The target is the flagellar protein FlgN from Geobacter: MSMTLGDLLVDAERQSSLLLQEAEKLLRDLDIIADDELAQLLARRQEIVDWFQNFDVRLYDCMDGSPDAQAAVAKFRICQKETMERILEIDAMTVALAKGRLASIGDALAACAKEAKVLSAYGETVGGTRRHRLDSVL

The starting nanobody, numbered sequentially along its chain, is: QVQLQESGGGLVQAGGSLRLSCAVSGISVSRLSAYWYRQAPGKQRELVAIILRRGDTAYADSAKGRFTISRDNTKNTVYLQMDNLKPEDTAVYYCNARDEDDEYWGQGTQVTVSS

Computed backbone of the complex, before any changes:
Amino acid sequence: MSMTLGDLLVDAERQSSLLLQEAEKLLRDLDIIADDELAQLLARRQEIVDWFQNFDVRLYDCMDGSPDAQAAVAKFRICQKETMERILEIDAMTVALAKGRLASIGDALAACAKEAKVLSAYGETVGGTRRHRLDSVL
Amino acid sequence: QVQLQESGGGLVQAGGSLRLSCAVSGISVSRLSAYWYRQAPGKQRELVAIILRRGDTAYADSAKGRFTISRDNTKNTVYLQMDNLKPEDTAVYYCNARDEDDEYWGQGTQVTVSS
């Protein structure tokens, strides 16, 4: 082990803070974020998630079993839980906004398809021939 | 040049309602995404509600079902309707808004909910 318990907990708090910052950035920029910037943001988030992948093993390896170590970890887990809950709430807001946007696009597309159906049916009725779909008729 | 001015805060009993206003000058509110934040003494500022430029809204869990963000383009104003207020809603409420380039903040308005 090259790391003290204190050093590990400071690093974990830093990683959690970065994850929160990335969640906040996506929520704020959702209207304007470009595809490549979104991909980079998600990749950075994945790196942080990966950093935590074996955290419990690393945490166990740094502990000496003392009451002080146990108290420090218990305090850290409370703060971590609070931070993760905020991240989840922010992400839920981001998803809600994204779903609202997708539904609006779907409604617009359905309206366009309905208009195309009406125009096609009208053209078929008028001519009885292959459709001469020119606004010049109207 | 762009200014945000909050109003409508005050003291209210639990279960009551308040409507906060954020008057925008120097830019059309229709070009902005707008946000309400709040900060209780000794706590971190937290996001409460969002309205995007296209009108999509989202809410923090603590606000869902009780608070409604809206805007009125003719009055150039963003609103936060707060219903069924609780003592834990006591905070300074801040209006925040963004266009593509810049971010703007109001000075805040105090909301106090007594039990």

All structures and binding changes here are computational predictions, not laboratory measurements.

## Variant 1

In the starting nanobody, R53, D56 and E103 form salt bridges with target D31, R101 and R28, respectively, and E100 grazes target I32. Does predicted binding rise after R53S, D56L, E100H and E103R?

No, it falls sharply, and the variant cannot be placed reliably on the target. Removing three charge pairs at once is a likely cause, and the new arginine may also repel target R28.

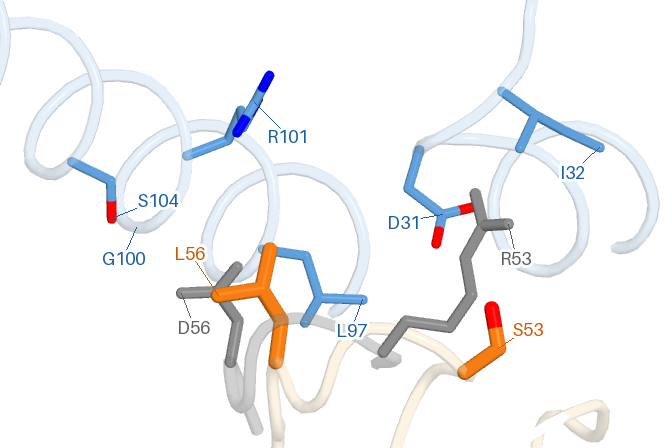
D56L and R53S are shown near target D31, I32, L97 and R101, with old side chains in gray, new ones in orange and target residues in blue. Each close-up shows one of several predicted models, with close polar atoms joined by dashes; the text follows the consensus of the predictions, so the two can differ.

## Variant 2

R53H, D56L and E103Y replace the same three salt-bridging residues, while A58I enlarges an alanine that rests against target M93 and L97. Is this combination predicted to gain affinity?

No, predicted affinity is greatly reduced, and no dependable arrangement of the complex emerges. The lost charge pairs may again be responsible, so the result says little about isoleucine at position 58.

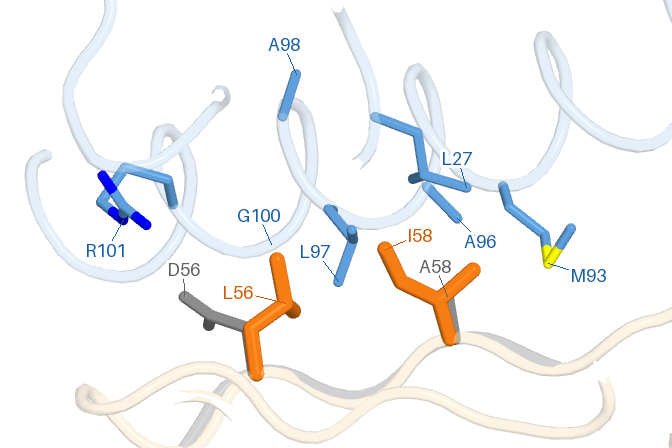
A58I and D56L are overlaid on the parent's pose, near target L27, M93, L97 and R101.

## Variant 3

R53I and D56I put hydrophobic side chains in place of the partners of target D31 and R101. E103D shortens the partner of target R28, and D99T changes a residue with no steady contact. Would dropping this variant mean missing a better binder?

No, predicted binding declines steeply, and the new contacts are uncertain. Keeping a negative charge at position 103 is not enough, which casts suspicion on positions 53 and 56, although the shorter aspartate might also fail to reach target R28.

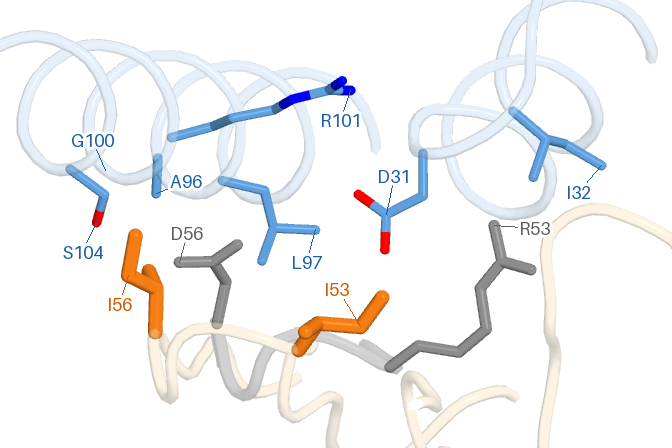
D56I and R53I appear with target D31, I32, L97 and R101.

## Variant 4

D56Y alone swaps the aspartate paired with target R101 for an aromatic ring. True or false: this variant and the parent sequence, still the starting design, are predicted to bind about equally?

False; the variant is predicted to bind worse. Its position on the target is unclear, but this time the loss traces to one mutation. A bulky, largely nonpolar ring is probably a poor replacement for a polar group beside the charged end of target R101.

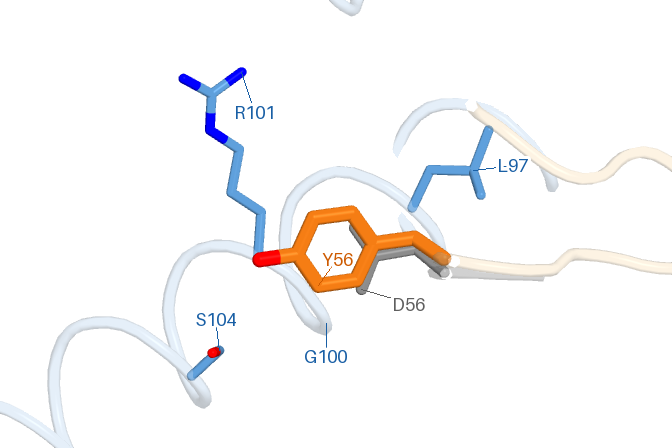
D56Y is drawn among target L97, G100, R101 and S104.

## Variant 5

D56I replaces the same partner of target R101 with a branched hydrocarbon. Briefly, what does it do to predicted binding?

It impairs it, again leaving no trustworthy model of the interface. Isoleucine can neither pair with arginine's charge nor accept its hydrogen bonds. Together with D56Y, this suggests that hydrophobic bulk is unwelcome here, even with target L97 nearby.

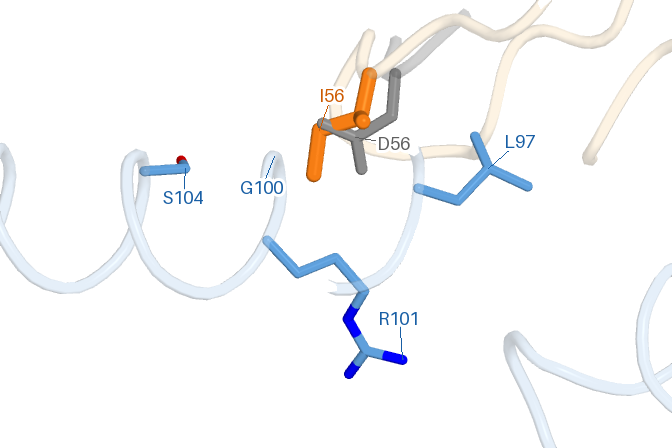
D56I is drawn among target L97, G100, R101 and S104.

## Variant 6

S33A removes a hydroxyl that hydrogen-bonds to target D31, and I50V trims a side chain lying against target L27 and L97. D56N neutralizes the partner of target R101, and Y59W enlarges a residue that only brushes target M93. Does predicted binding rise?

No, it falls, and the nanobody has no well-defined placement. Several modest losses may add up, but with four mutations together, asparagine at position 56 cannot be judged separately.

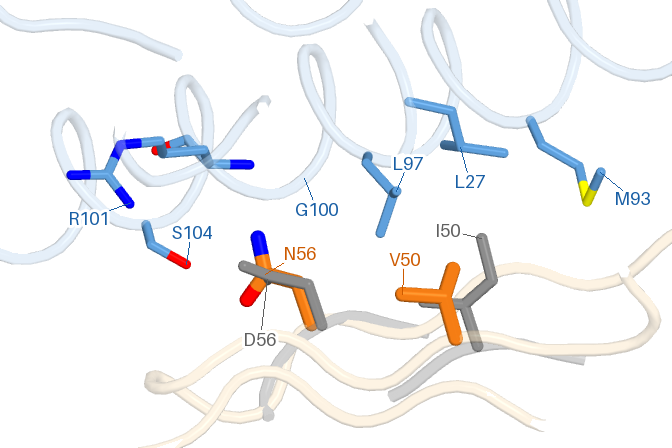
D56N and I50V appear with target L27, M93, L97 and R101.

## Variant 7

L52D puts an acid in place of a leucine that touches target D31 and L97. D56Q exchanges the salt-bridge partner of target R101 for a longer, neutral amide. Does this pair bring a gain in affinity?

Yes, predicted affinity improves, and the variant becomes the parent sequence. Q56 lies against target L97, G100 and R101, while D52 touches target D31 despite their like charges. Elsewhere, binder R53 gains contact with target I32, S33 loses its hydrogen bond to target D31, and D61 no longer packs against target E89.

The salt bridge at position 56 is therefore dispensable in this setting. Glutamine may suit the site because it reaches along the target helix while remaining polar. The contacts do not explain any benefit from D52, and neither mutation can be credited alone.

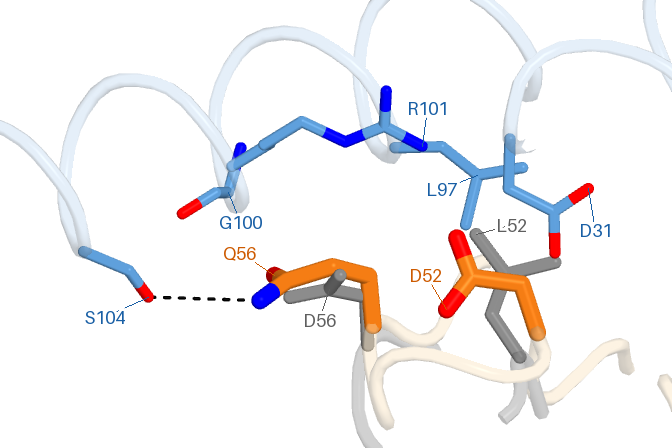
D56Q and L52D appear with target D31, L97, G100 and R101.

## Variant 8

The mutations are R53T, R54K, A58I and R98H. In the parent sequence, R53 holds target D31 through a salt bridge and a backbone hydrogen bond, and touches I32. Binder R54 lies against target R101, A58 against M93 and L97, and R98 against R28. Would leaving this variant out mean overlooking a better binder?

No, predicted binding declines, and the nanobody sits differently on the target. T53 now hydrogen-bonds to target E89, K54 touches target R86, I58 meets target L27 and L97, and H98 has no consistent partner. Losing the hold of R53 on the target's D31 loop plausibly contributes to the shift.

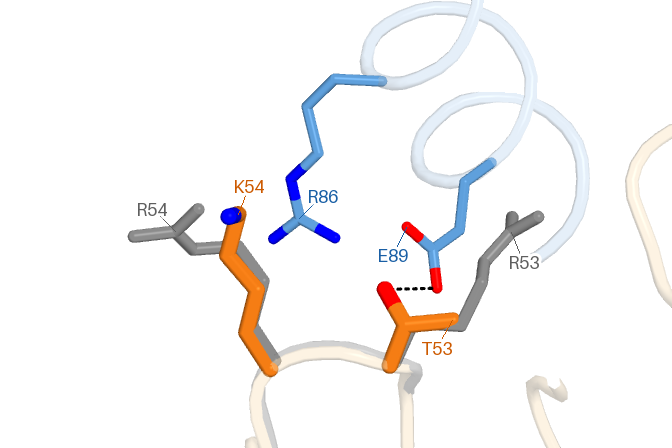
R53T and R54K are shown near target R86 and E89, with the parent laid onto the variant's pose.

## Variant 9

D52L restores leucine in place of the aspartate touching target D31, and E100P puts proline where glutamate skims target I32. True or false: predicted binding is about equal to that of the parent sequence?

False; the variant is predicted to bind worse. L52 touches target D31 and L97 again, and P100 rests on target I32. Binder R53 gains a hydrogen bond to the backbone of target D31, and D61 regains its packing against target E89. However, R53 loses target I32 and Q56 loses target L97.

One reading is that D52 helps to position its neighbors, but the proline could equally do harm by constraining the CDR3 loop.

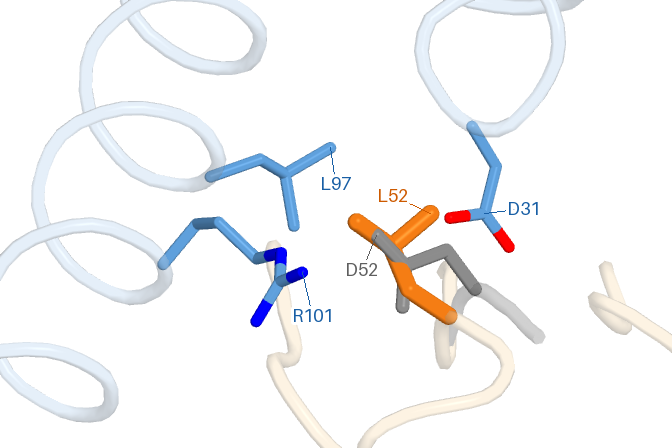
D52L is drawn beside target D31, L97 and R101.

## Variant 10

Y35H changes a residue in marginal contact with target R28, and R98K changes one that lies against it. R53Q replaces the arginine holding target D31 and I32, while A58L enlarges the alanine on target M93 and L97. In short, how is predicted binding affected?

It is severely impaired, with no reliable picture of the contacts. As in variant 8, positions 53, 58 and 98 change together. Loss of the R53 charge and crowding at position 58 are both plausible causes.

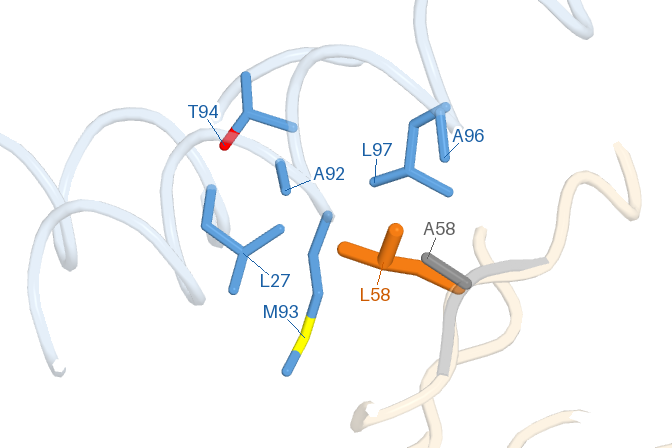
A58L is overlaid on the parent's pose, among target L27, M93, A96 and L97.

## Variant 11

Y35P alone replaces the CDR1 tyrosine that grazes target R28 in the parent sequence. Does predicted binding rise?

Yes, it rises, and Y35P joins L52D and D56Q in the parent sequence. Proline itself scarcely reaches target R28, and the gains appear elsewhere. Binder S33 and R53 both form hydrogen bonds to the backbone of target R28, and framework Q44 forms one to target R86. Removing the large ring, or restricting the local backbone, may let these residues settle closer to the target.

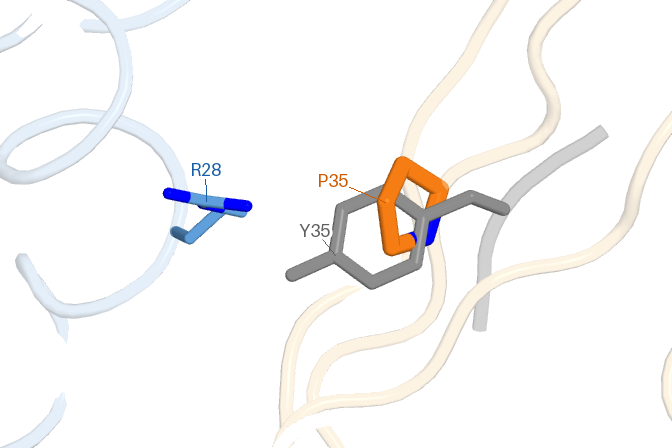
Y35P is drawn beside target R28.

## Variant 12

I50L reshapes a side chain touching target L27, R28 and L97, and D52G removes the one against target D31. Y59D alters a glancing contact with target M93. R98N replaces an arginine that lies against target R28 and forms a salt bridge with D29. Is this set predicted to gain affinity?

No, predicted affinity drops steeply, and the binding geometry is unresolved. Altered hydrophobic packing, a more flexible CDR2 and the missing salt bridge could each contribute.

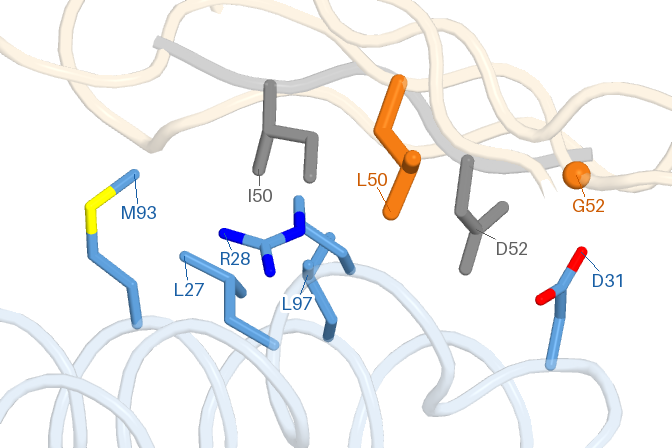
I50L and D52G appear with target L27, R28, D31, M93 and L97.

## Variant 13

R54F replaces an arginine that touches target D31 and the similarly charged R101. E100D shortens an acid that brushes target I32. Would discarding this variant mean losing a better binder?

No, predicted binding declines. F54 keeps both neighbors and D100 still skims target I32. However, binder S33 and R53 lose their hydrogen bonds to the backbone of target R28, and R53 loses a salt bridge with target D29. Any relief of repulsion seems to be outweighed by disturbance of these nearby polar contacts, though either mutation could be the source.

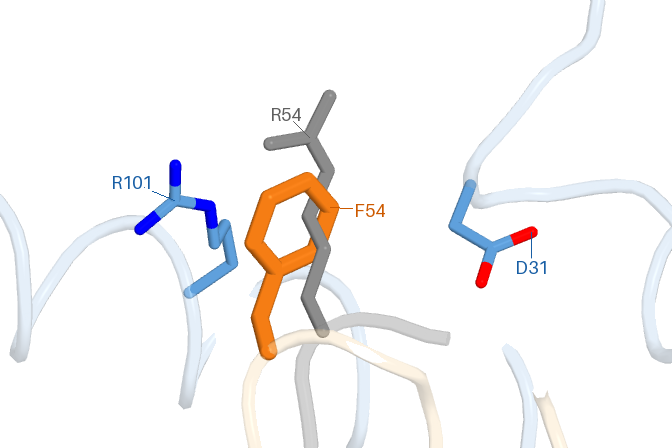
R54F is drawn beside target D31 and R101.

## Variant 14

S33R puts a long, positive side chain where serine hydrogen-bonds to the backbone of target R28. I50N places an amide where isoleucine meets target L27, R28 and L97. True or false: the variant and the parent sequence are predicted to bind about equally?

False; predicted binding is far worse, and no convincing complex emerges. Arginine may crowd and repel target R28, while asparagine is probably a poor match for the two target leucines.

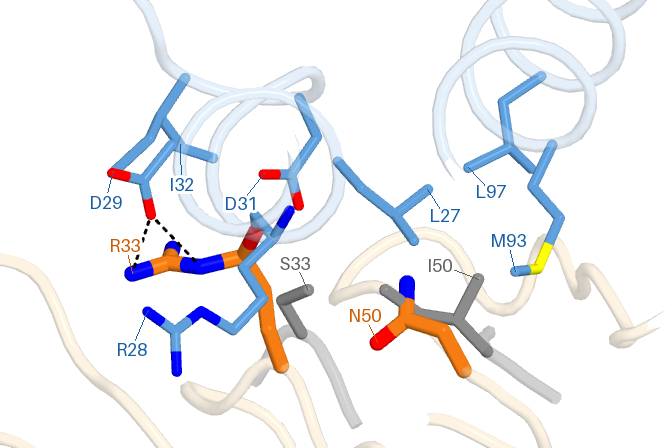
S33R and I50N appear with target L27, R28, D31 and L97.

## Variant 15

S33A removes the hydroxyl from the serine bonded to the backbone of target R28. It comes with S28T, D99N and D102G, at binder positions that have no steady target contact. Briefly, what happens to predicted binding?

It improves, and all four mutations are carried forward. A33 rests against target R28, and framework Y37 gains a hydrogen bond to the same arginine. T28, N99 and G102 still make no lasting contact. A small side chain at position 33 may help target R28 fit, but the other mutations could act through loop shape or overall charge.

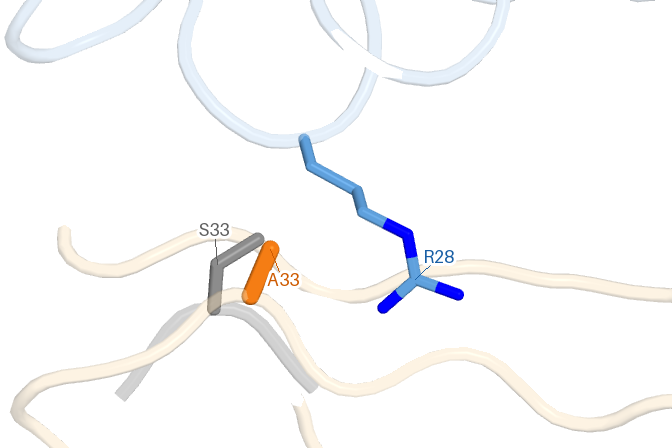
S33A is drawn beside target R28.

## What FlgN wants from a binder

The best design overall carries S28T, S33A, Y35P, L52D, D56Q, D99N and D102G. It is predicted to bind far better than the starting nanobody, and its interface is modelled with confidence.

Its sequence is: QVQLQESGGGLVQAGGSLRLSCAVSGITVSRLAAPWYRQAPGKQRELVAIIDRRGQTAYADSAKGRFTISRDNTKNTVYLQMDNLKPEDTAVYYCNARNEDGEYWGQGTQVTVSS

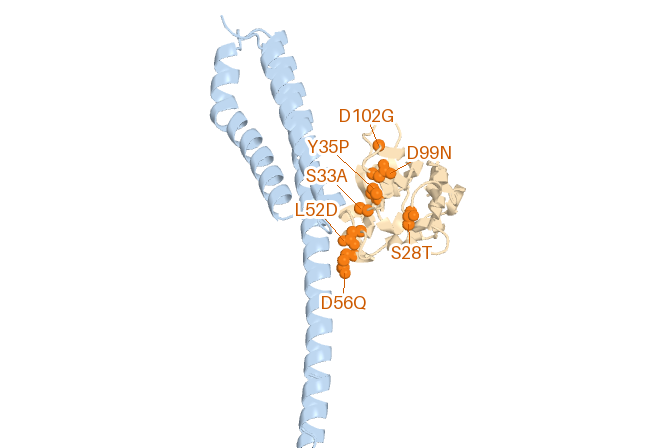
The whole final complex is shown with the target in pale blue, the binder in pale orange and side chains that differ from the start as orange spheres.

The predictions favor a network of mostly polar contacts around target R28 to I32. Binder R53 forms salt bridges with target D29 and D31, hydrogen-bonds to the backbone of R28 and touches I32. Every variant replacing it fares worse, although none changes it alone. Target R28 is surrounded by binder A33, Y37, N96, R98 and E103, with the glutamate supplying the opposite charge. Nearby, proline is favored over tyrosine at position 35, the only gain traced to a single mutation.

The target's hydrophobic patch of L27, M93 and L97 is met by nonpolar L47, I50 and the small A58. Beside target R101, the predictions favor a polar residue at position 56, with glutamine doing best in combination with D52. Framework Q44 and D61 add hydrogen bonds to target R86 and E89.

The predictions argue against hydrophobic bulk at position 56 and against removing several salt bridges at once. Less directly, combined mutations warn against enlarging A58, making position 50 polar or placing arginine at position 33. Like charges need not be removed on sight: binder D52, R54 and R98 each sit near one, yet every variant that replaces any of them is predicted to bind worse.